The binding site on this Methanobacterium dinitrogenase iron-molybdenum cofactor biosynthesis domain-containing protein posed a mixed chemical problem. Exposed hydrophobic side chains lay among acidic and basic ones, so an antibody Fv had to cover nonpolar surface while compensating the charges it shielded from water.

Target sequence: MGDDQIKNILFPTEDEMGLNSPICPHFGKTPYLTLLKVEDDIIMDLKVFETQGRHAGGHATAAEVVLINDGDVVICGNLGGKAVEILGNGGVQVFSGANGTVSQAFHQWKNEDLKPGSLEPCTEGHH

Starting Fv: VH: EVQLVQSGAEVKKPGESLRISCKGSGYDITYSYIEWVRQMPGKGLEWMGDIVPAISATTYSPSFQGHVTISADKSISTAYLQWSSLKASDTAMYYCARREDKAGDSLGYWGQGTLVTVSS VL: DIVMTQTPLSLPVTPGEPASISCKSSQSLQIPGAPNNYLTWYLQKPGQSPQLLIYWASKRASGVPDRFSGSGSGTDFTLKISRVEAEDVGVYYCQNILQAPFTFGQGTKLEIK

The two are predicted to dock like this:
């Protein structure tokens, strides 16, 4: 029904400053999500969601906010195993290792400088 | 195939309760905005409110706040519109629709409508 | 509440001729700095549910013929049909998509003369 050429790309962010917002390093604890609607690498729209909201009956997790907003891609620093499972079940592609602002992370993604997200939870610390 | 399938037409008397349903067929409504729209006989469309089933979040038009209840049962992919006490002025066609984020948050999928007739 | 006003309310048209419908909002449907106007057009054919035509004021929904076009910004919007066909009969609605309540215009009934 809708325009299938548009990708919804979400970034966990520390504040509501749009393209200038710093990436929140911890997806599951992010205070905001910033959404870019992108067609052919052109930003068509930008929205910001507070992940800690007032809701009748509940509090939405960051992963739930991504799914509610038809997220296609998440660009983040780090992401926990529960979030990986929820997003994967929703068909969301995750890219990790992003830092800086939304604008900088978006450029990193466009230039293919980010790693596709791991399906394996928490393997760090094994040495 | 995505469909919103609504419950059948209702003939009721003033003062009776009623709950009508809107079921997602071919997809799970859990993470969708499901919206309700009223159309009185011979009149235009009126936005009533919406729900996100995953978090039970509702928004009502001020015109309908306190007059209807919007709810959902995500385990069966179904949204509901409910009256505790119907009035003759509730006679109308009621549509559910799904918000399409990739179509500018427009109502991209519509149910077939449920005609509610309230008369003594 | 954002009030949506459509003109005309009734629009008789000869097949093959153009049609134009105006929708005006009581406040801007554009977020400052954003590229889009949050205005949607629907068609409700006789006896049918509404169907999406145009979103973001000017972008055609999938499957909508290119004889339909939308334009405008801020508070003034127009839906045009370049050559009306018999299947275009019905009621056209604009809707505010900027903020709740997501109000509709009164509707414009397009009829064949």
């Amino acid at each position: 029904m809708g325009d299938d050429q548009i990708k919804n790309i979400l970034f966990p962010t520390e504040d509501e400053m749009g393209l200038n917002s710093p990436i929140c390093p911890h997806f599951g604890k992010t205070p905001y999500l910033t959404l870019l609607k992108v067609e052919d690498d052109i930003i068509m729209d930008l929205k910001v969601f507070e992940t800690q909201g007032r809701h009748a009956g509940g509090h939405a997790t960051a992963a739930e906010v991504v799914l509610i907003n038809d997220g296609d891609v998440v660009i983040c620093g780090n992401l926990g195993g529960k979030a990986v499972e929820i997003l994967g079940n929703g068909g969301v592609q995750v890219f990790s290792g992003a830092n800086g602002t939304v604008s900088q992370a978006f450029h990193q993604w466009k230039n293919e400088d980010l790693k596709p997200g791991s399906l394996e939870p928490c393997t760090e610390g094994h040495h | 195939e995505v469909q919103l399938v609504q419950s059948g037409a209702e003939v009721k008397k003033p003062g009776e309760s009623l709950r009508i349903s809107c079921k997602g067929s071919g997809y799970d409504i859990t993470y969708s905005y499901i919206e309700w729209v009223r159309q009185m006989p011979g009149k235009g469309l009126e936005w009533m409110g919406d729900i996100v089933p995953a978090i039970s979040a509702t928004t009502y038009s001020p015109s309908f706040q306190g007059h209807v209840t919007i709810s959902a049962d995500k385990s069966i992919s179904t949204a509901y519109l409910q009256w505790s006490s119907l009035k003759a002025s509730d006679t109308a066609m009621y549509y559910c629709a799904r918000r399409e984020d990739k179509a500018g948050d427009s109502l991209g999928y519509w149910g077939q409508g449920t005609l509610v007739t309230v008369s003594s | 509440d954002i009030v949506m006003t459509q003109t005309p309310l009734s629009l008789p048209v000869t097949p093959g001729e153009p049609a134009s419908i105006s929708c005006k909002s009581s406040q801007s449907l554009q977020i400052p700095g954003a590229p889009n106007n949050y205005l949607t057009w629907y068609l409700q054919k006789p006896g049918q549910s509404p169907q999406l035509l145009i979103y973001w004021a000017s972008k055609r929904a999938s499957g909508v013929p290119d004889r339909f076009s939308g334009s405008g910004s801020g508070t003034d919007f127009t839906l045009k049909i370049s050559r009306v066909e018999a299947e275009d009969v019905g009621v056209y609605y604009c809707q505010n998509i900027l903020q709740a309540p997501f109000t509709f215009g009164q509707g414009t009934k397009l009829e064949i003369k």

All structures and binding outcomes were computational predictions, not measurements. Binder residues carry H: (heavy chain) or L: (light chain), target residues have no prefix, and numbering is sequential along each chain. Each variant was compared with the parent sequence, the best design up to that point.

## Variant 1: H:I55T

H:I55 in CDR-H2 rested against target H55 and A60. Given H:I55T, the variant was expected to bind far less well than the parent sequence. No reliable complex emerged; the smaller, more polar threonine may have surrendered nonpolar contact without compensation.

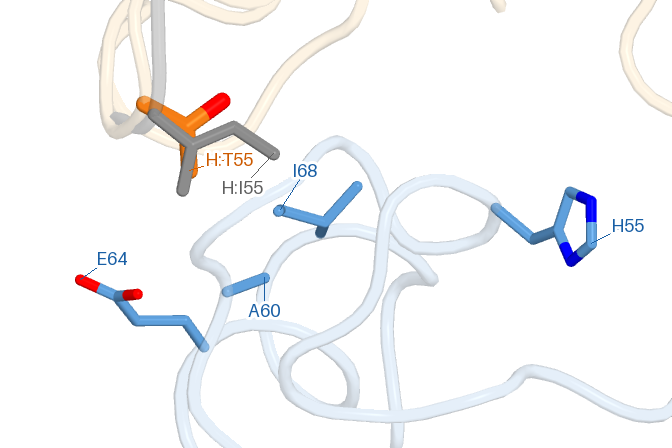
H:I55T near H55, A60, E64 and I68, with the old side chain gray, the new one orange and target residues blue. Only one of the repeated predictions is pictured each time, with dashes for its possible hydrogen bonds; the text counts only contacts that most of the models share.

## Variant 2: H:I55D

The same isoleucine, beside H55 and A60, was exchanged for aspartate. With H:I55D applied, predicted binding was reduced. The binding geometry was uncertain, but desolvating a carboxylate plausibly cost more than it returned in this background.

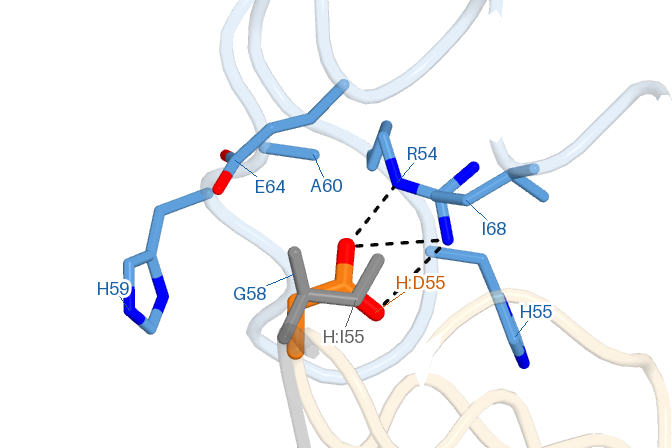
H:I55D with target R54, H55, H59, A60 and nearby residues.

## Variant 3: L:Y38R

L:Y38 in CDR-L1 formed a hydrogen bond with D45. The L:Y38R mutant showed greatly enhanced computed binding. Arginine made a salt bridge with D45 and a hydrogen bond to the L46 backbone, suggesting that its long, cationic side chain suited this strand. Elsewhere, H:E100 gained contacts with M1 and G2, while H:D101 lost its salt bridges to K37 and K47. L:Y38R was carried forward.

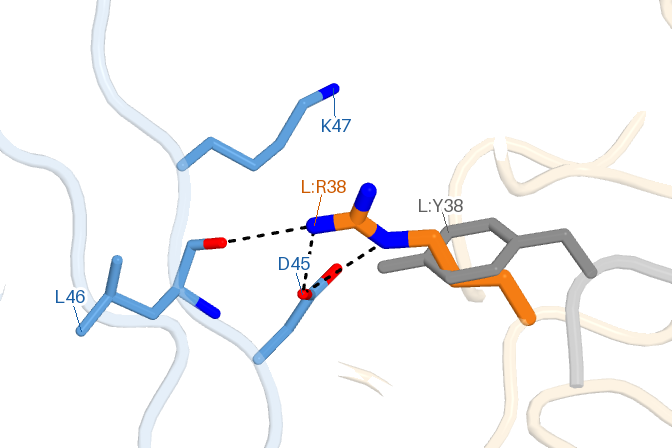
L:Y38R with target D45, L46 and K47.

## Variant 4: H:Y31S and L:R38I

H:Y31 in CDR-H1 lay against L67 and I68, and L:R38 engaged D45 and L46. Comparing H:Y31S plus L:R38I with the parent sequence, the predicted advantage went to the parent. The pose shifted, serine only grazed I68, and isoleucine met D45 without pairing its charge. Either loss could have contributed.

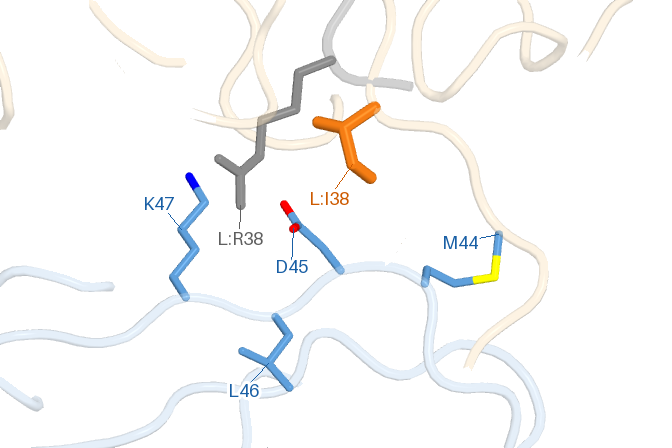
L:R38I with target M44, D45, L46 and K47.

## Variant 5: H:Y31I

H:Y31I alone replaced the ring covering L67 and I68. What happened to modelled binding was that it went down. Isoleucine scarcely reached I68 and the pose moved, suggesting that hydrophobicity could not replace the reach and breadth of tyrosine.

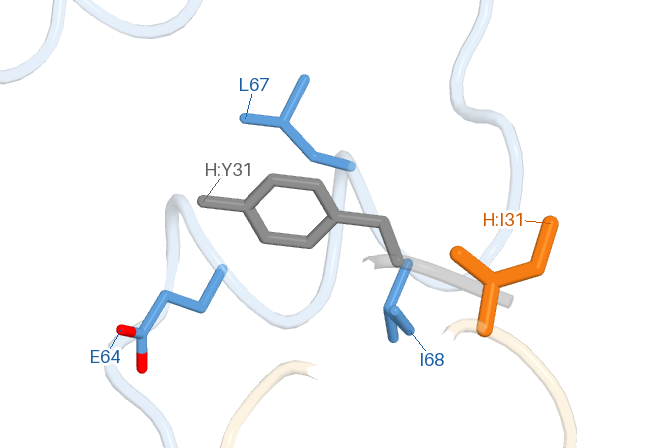
H:Y31I with target E64, L67 and I68.

## Variant 6: H:Y33H and L:A34E

H:Y33 in CDR-H1 contacted I68, and L:A34 in CDR-L1 sat against D45. Given H:Y33H and L:A34E, the variant was expected to fall far short of the parent sequence. Histidine kept only marginal contact with I68, and glutamate found no stable partner. Poorer helix coverage or repulsion by D45 may have been responsible.

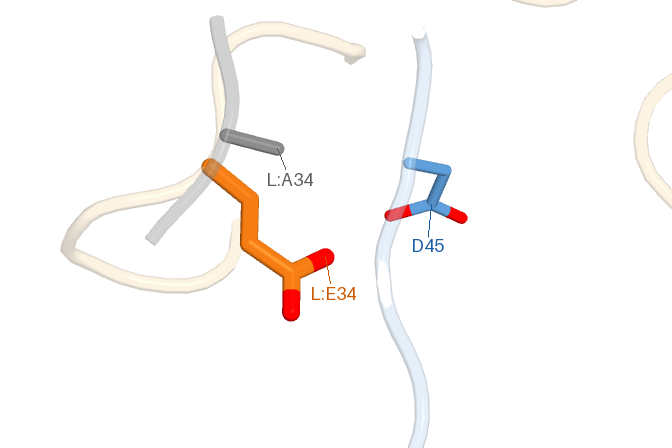
L:A34E near target D45, with the old binder superimposed on the new pose.

## Variant 7: L:R38G and L:Y55D

L:R38 held D45 and the L46 backbone, while framework residue L:Y55 hydrogen-bonded to D3. With L:R38G and L:Y55D applied, predicted binding was sharply reduced. No dependable pose was obtained. Removing a cation and adding an anion probably both worked against these acidic partners.

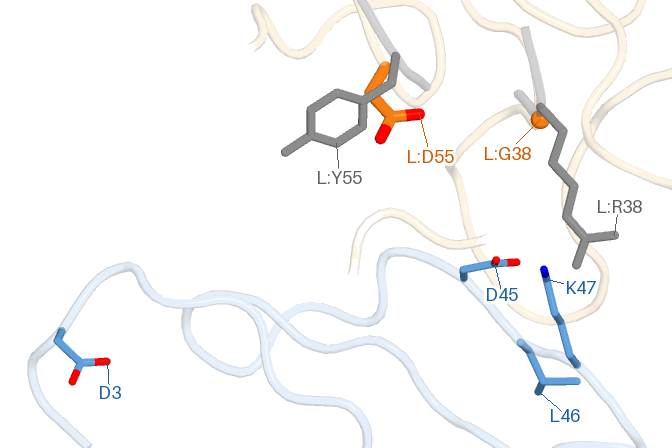
L:R38G and L:Y55D with target D3, D45, L46 and K47.

## Variant 8: L:R38F

Here only the arginine bridging D45 and L46 was replaced. The L:R38F mutant showed greatly diminished computed binding. The complex could not be placed confidently, but phenylalanine lacks both charge and side-chain hydrogen-bond donors, implying that bulk alone was insufficient.

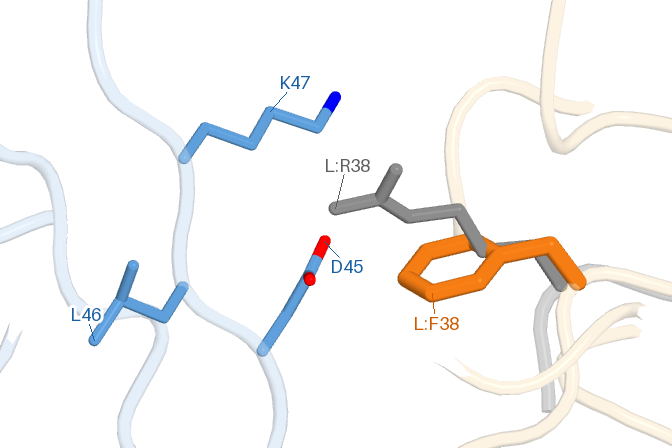
L:R38F with target D45, L46 and K47.

## Variant 9: H:D101F and H:K102W

In CDR-H3, H:D101 contacted K37, N69 and D70; H:K102 touched G2, D3, I6 and N8 and paired with D70 and D72. Between H:D101F plus H:K102W and the parent sequence, the predicted advantage lay heavily with the parent. No convincing pose resulted. Lost lysine salt bridges or crowding by the aromatic rings were possible causes.

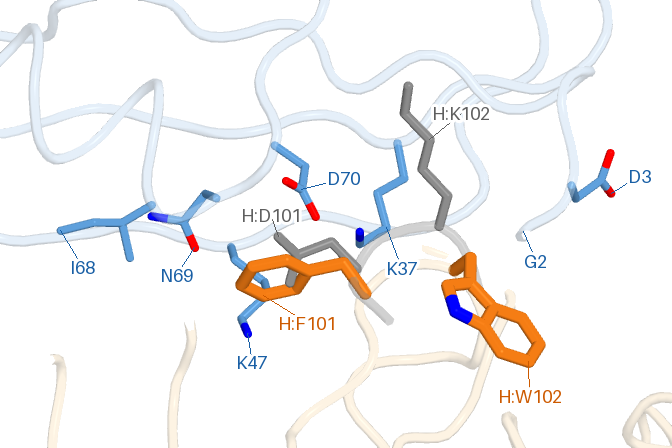
H:D101F and H:K102W with target residues including D3, K37, N69 and D70.

## Variant 10: H:A54L and H:I55D

In CDR-H2, H:A54 had no persistent contact, while H:I55 now touched A60 and I68. Under H:A54L and H:I55D, modelled binding went up. Leucine settled against E64 and I68. Aspartate formed a salt bridge with R54 and hydrogen bonds to the H59 and A60 backbone.

H:I55D alone had been unfavorable, so leucine may have supplied the nonpolar contact that aspartate gave up. However, leucine was never tested alone, and L:Y38R had been acquired in between. Both substitutions were retained.

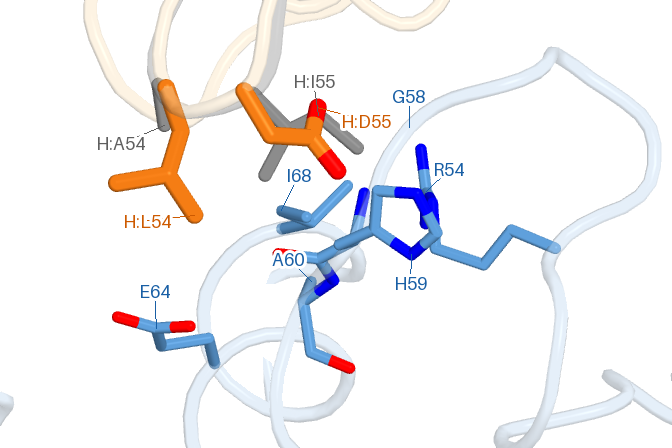
H:A54L and H:I55D with target R54, G58, H59, A60, E64 and I68.

## Variant 11: H:D101H and L:K59R

H:D101 lay against N69 and D70, its backbone bonded to K37, and L:K59 in CDR-L2 paired with E39. Given H:D101H and L:K59R, the variant was expected to surpass the parent sequence in binding. Histidine kept those neighbors and hydrogen-bonded to the backbone of I68 instead of D70, while arginine bridged both D3 and E39. H:K102 lost its salt bridge to D70. Removing a negative charge beside D70 and extending the light-chain pairing could each have helped. Both substitutions were carried forward.

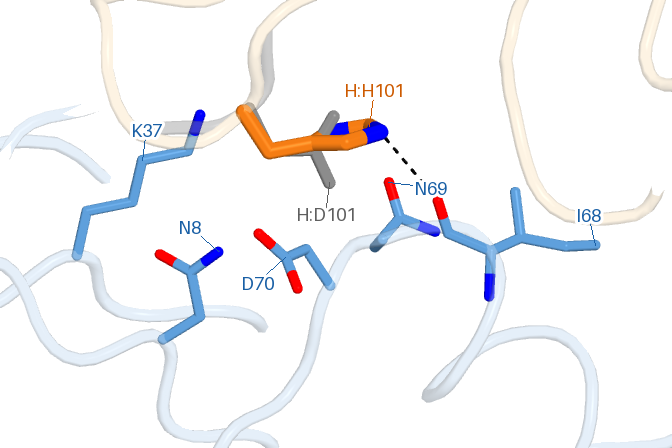
H:D101H with target N8, K37, I68, N69 and D70.

## Variant 12: L:N36W and L:S62Y

L:N36 in CDR-L1 hydrogen-bonded to the M44 backbone, and L:S62 in CDR-L2 brushed M1. With L:N36W and L:S62Y applied, predicted binding was reduced. Tryptophan leaned on M44 and bonded to the I43 backbone, tyrosine made no lasting contact, and H:E100 and H:Y109 lost M1. The new interactions apparently did not repay the losses.

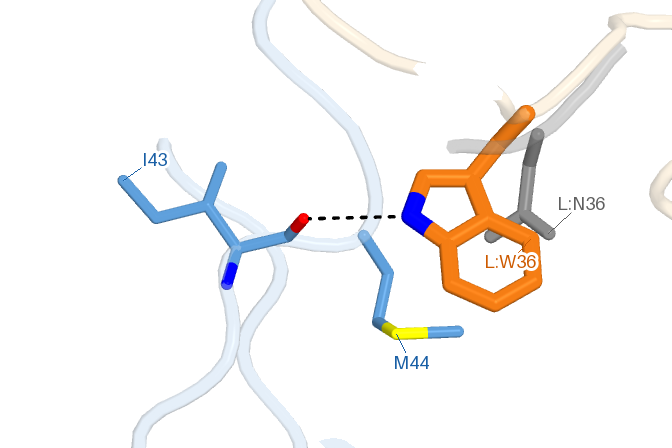
L:N36W with target I43 and M44.

## Variant 13: H:V52D and L:R59Y

H:V52 in CDR-H2 abutted I68, and L:R59 paired with D3 and E39. The mutant carrying H:V52D and L:R59Y showed severely diminished computed binding. Its pose was unresolved. A charge beside nonpolar I68 and the removal of arginine's salt bridges were both plausible penalties.

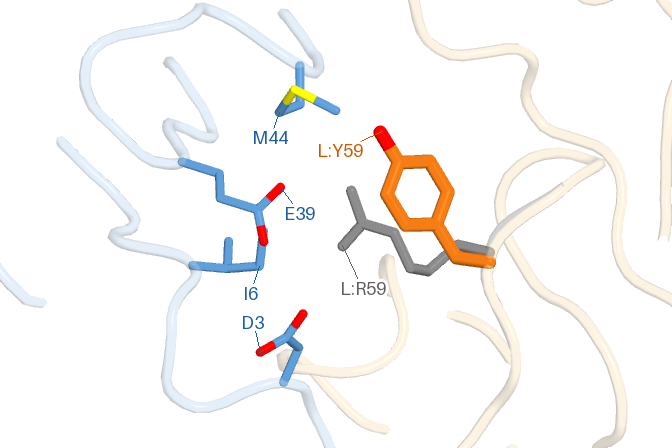
L:R59Y near target D3, I6, E39 and M44, with the variant superimposed on the earlier design's pose.

## Variant 14: H:D105Y and H:Y109R

In CDR-H3, H:D105 formed salt bridges with K37 and K47 despite lying near D45, and H:Y109 touched M1. For H:D105Y plus H:Y109R versus the parent sequence, the predicted advantage went to the parent. The new tyrosine lay against both lysines, and arginine had no consistent partner. Lost charge pairing, lost M1 contact and a new proximity of L:R38 to K47 may all have contributed.

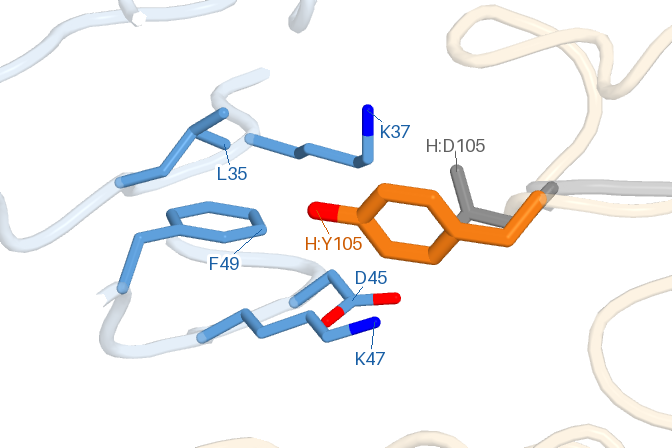
H:D105Y with target L35, K37, D45, K47 and F49.

## Final design and site preferences

Variant 11 was the best overall, combining L:Y38R, H:A54L, H:I55D, H:D101H and L:K59R. It was predicted to bind far better than the starting Fv, with a confidently modelled interface.

Final Fv: VH: EVQLVQSGAEVKKPGESLRISCKGSGYDITYSYIEWVRQMPGKGLEWMGDIVPLDSATTYSPSFQGHVTISADKSISTAYLQWSSLKASDTAMYYCARREHKAGDSLGYWGQGTLVTVSS VL: DIVMTQTPLSLPVTPGEPASISCKSSQSLQIPGAPNNRLTWYLQKPGQSPQLLIYWASRRASGVPDRFSGSGSGTDFTLKISRVEAEDVGVYYCQNILQAPFTFGQGTKLEIK

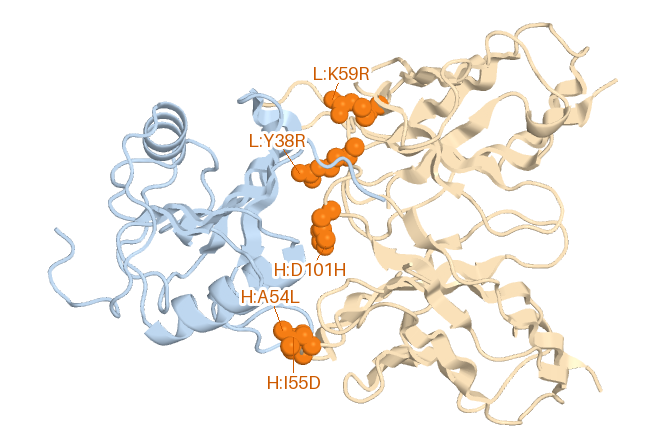
The final complex, with the target pale blue, the binder pale orange and side chains differing from the start as orange spheres.

The predictions most clearly favored arginine at L:38, facing D45 and the L46 backbone, the only gain traced to a single substitution. They also favored nonpolar coverage around I68 by aromatic H:Y31 and H:Y33 and aliphatic H:V52 and H:L54. Elsewhere, the preferred design matched charges: H:D55 with R54 (alongside H:L54), H:K102 with D72, H:D105 with K37 and K47, and L:R59 with D3 and E39. H:H101 and L:N36 supplied hydrogen bonds to the target backbone.

The predictions disfavored uncharged residues at L:38, smaller side chains at H:31 and a polar substitution at H:55 on its own. Less certainly, because the substitutions came in pairs, they disfavored acids facing I68, D3 or D45 and aromatic replacements for salt-bridging residues.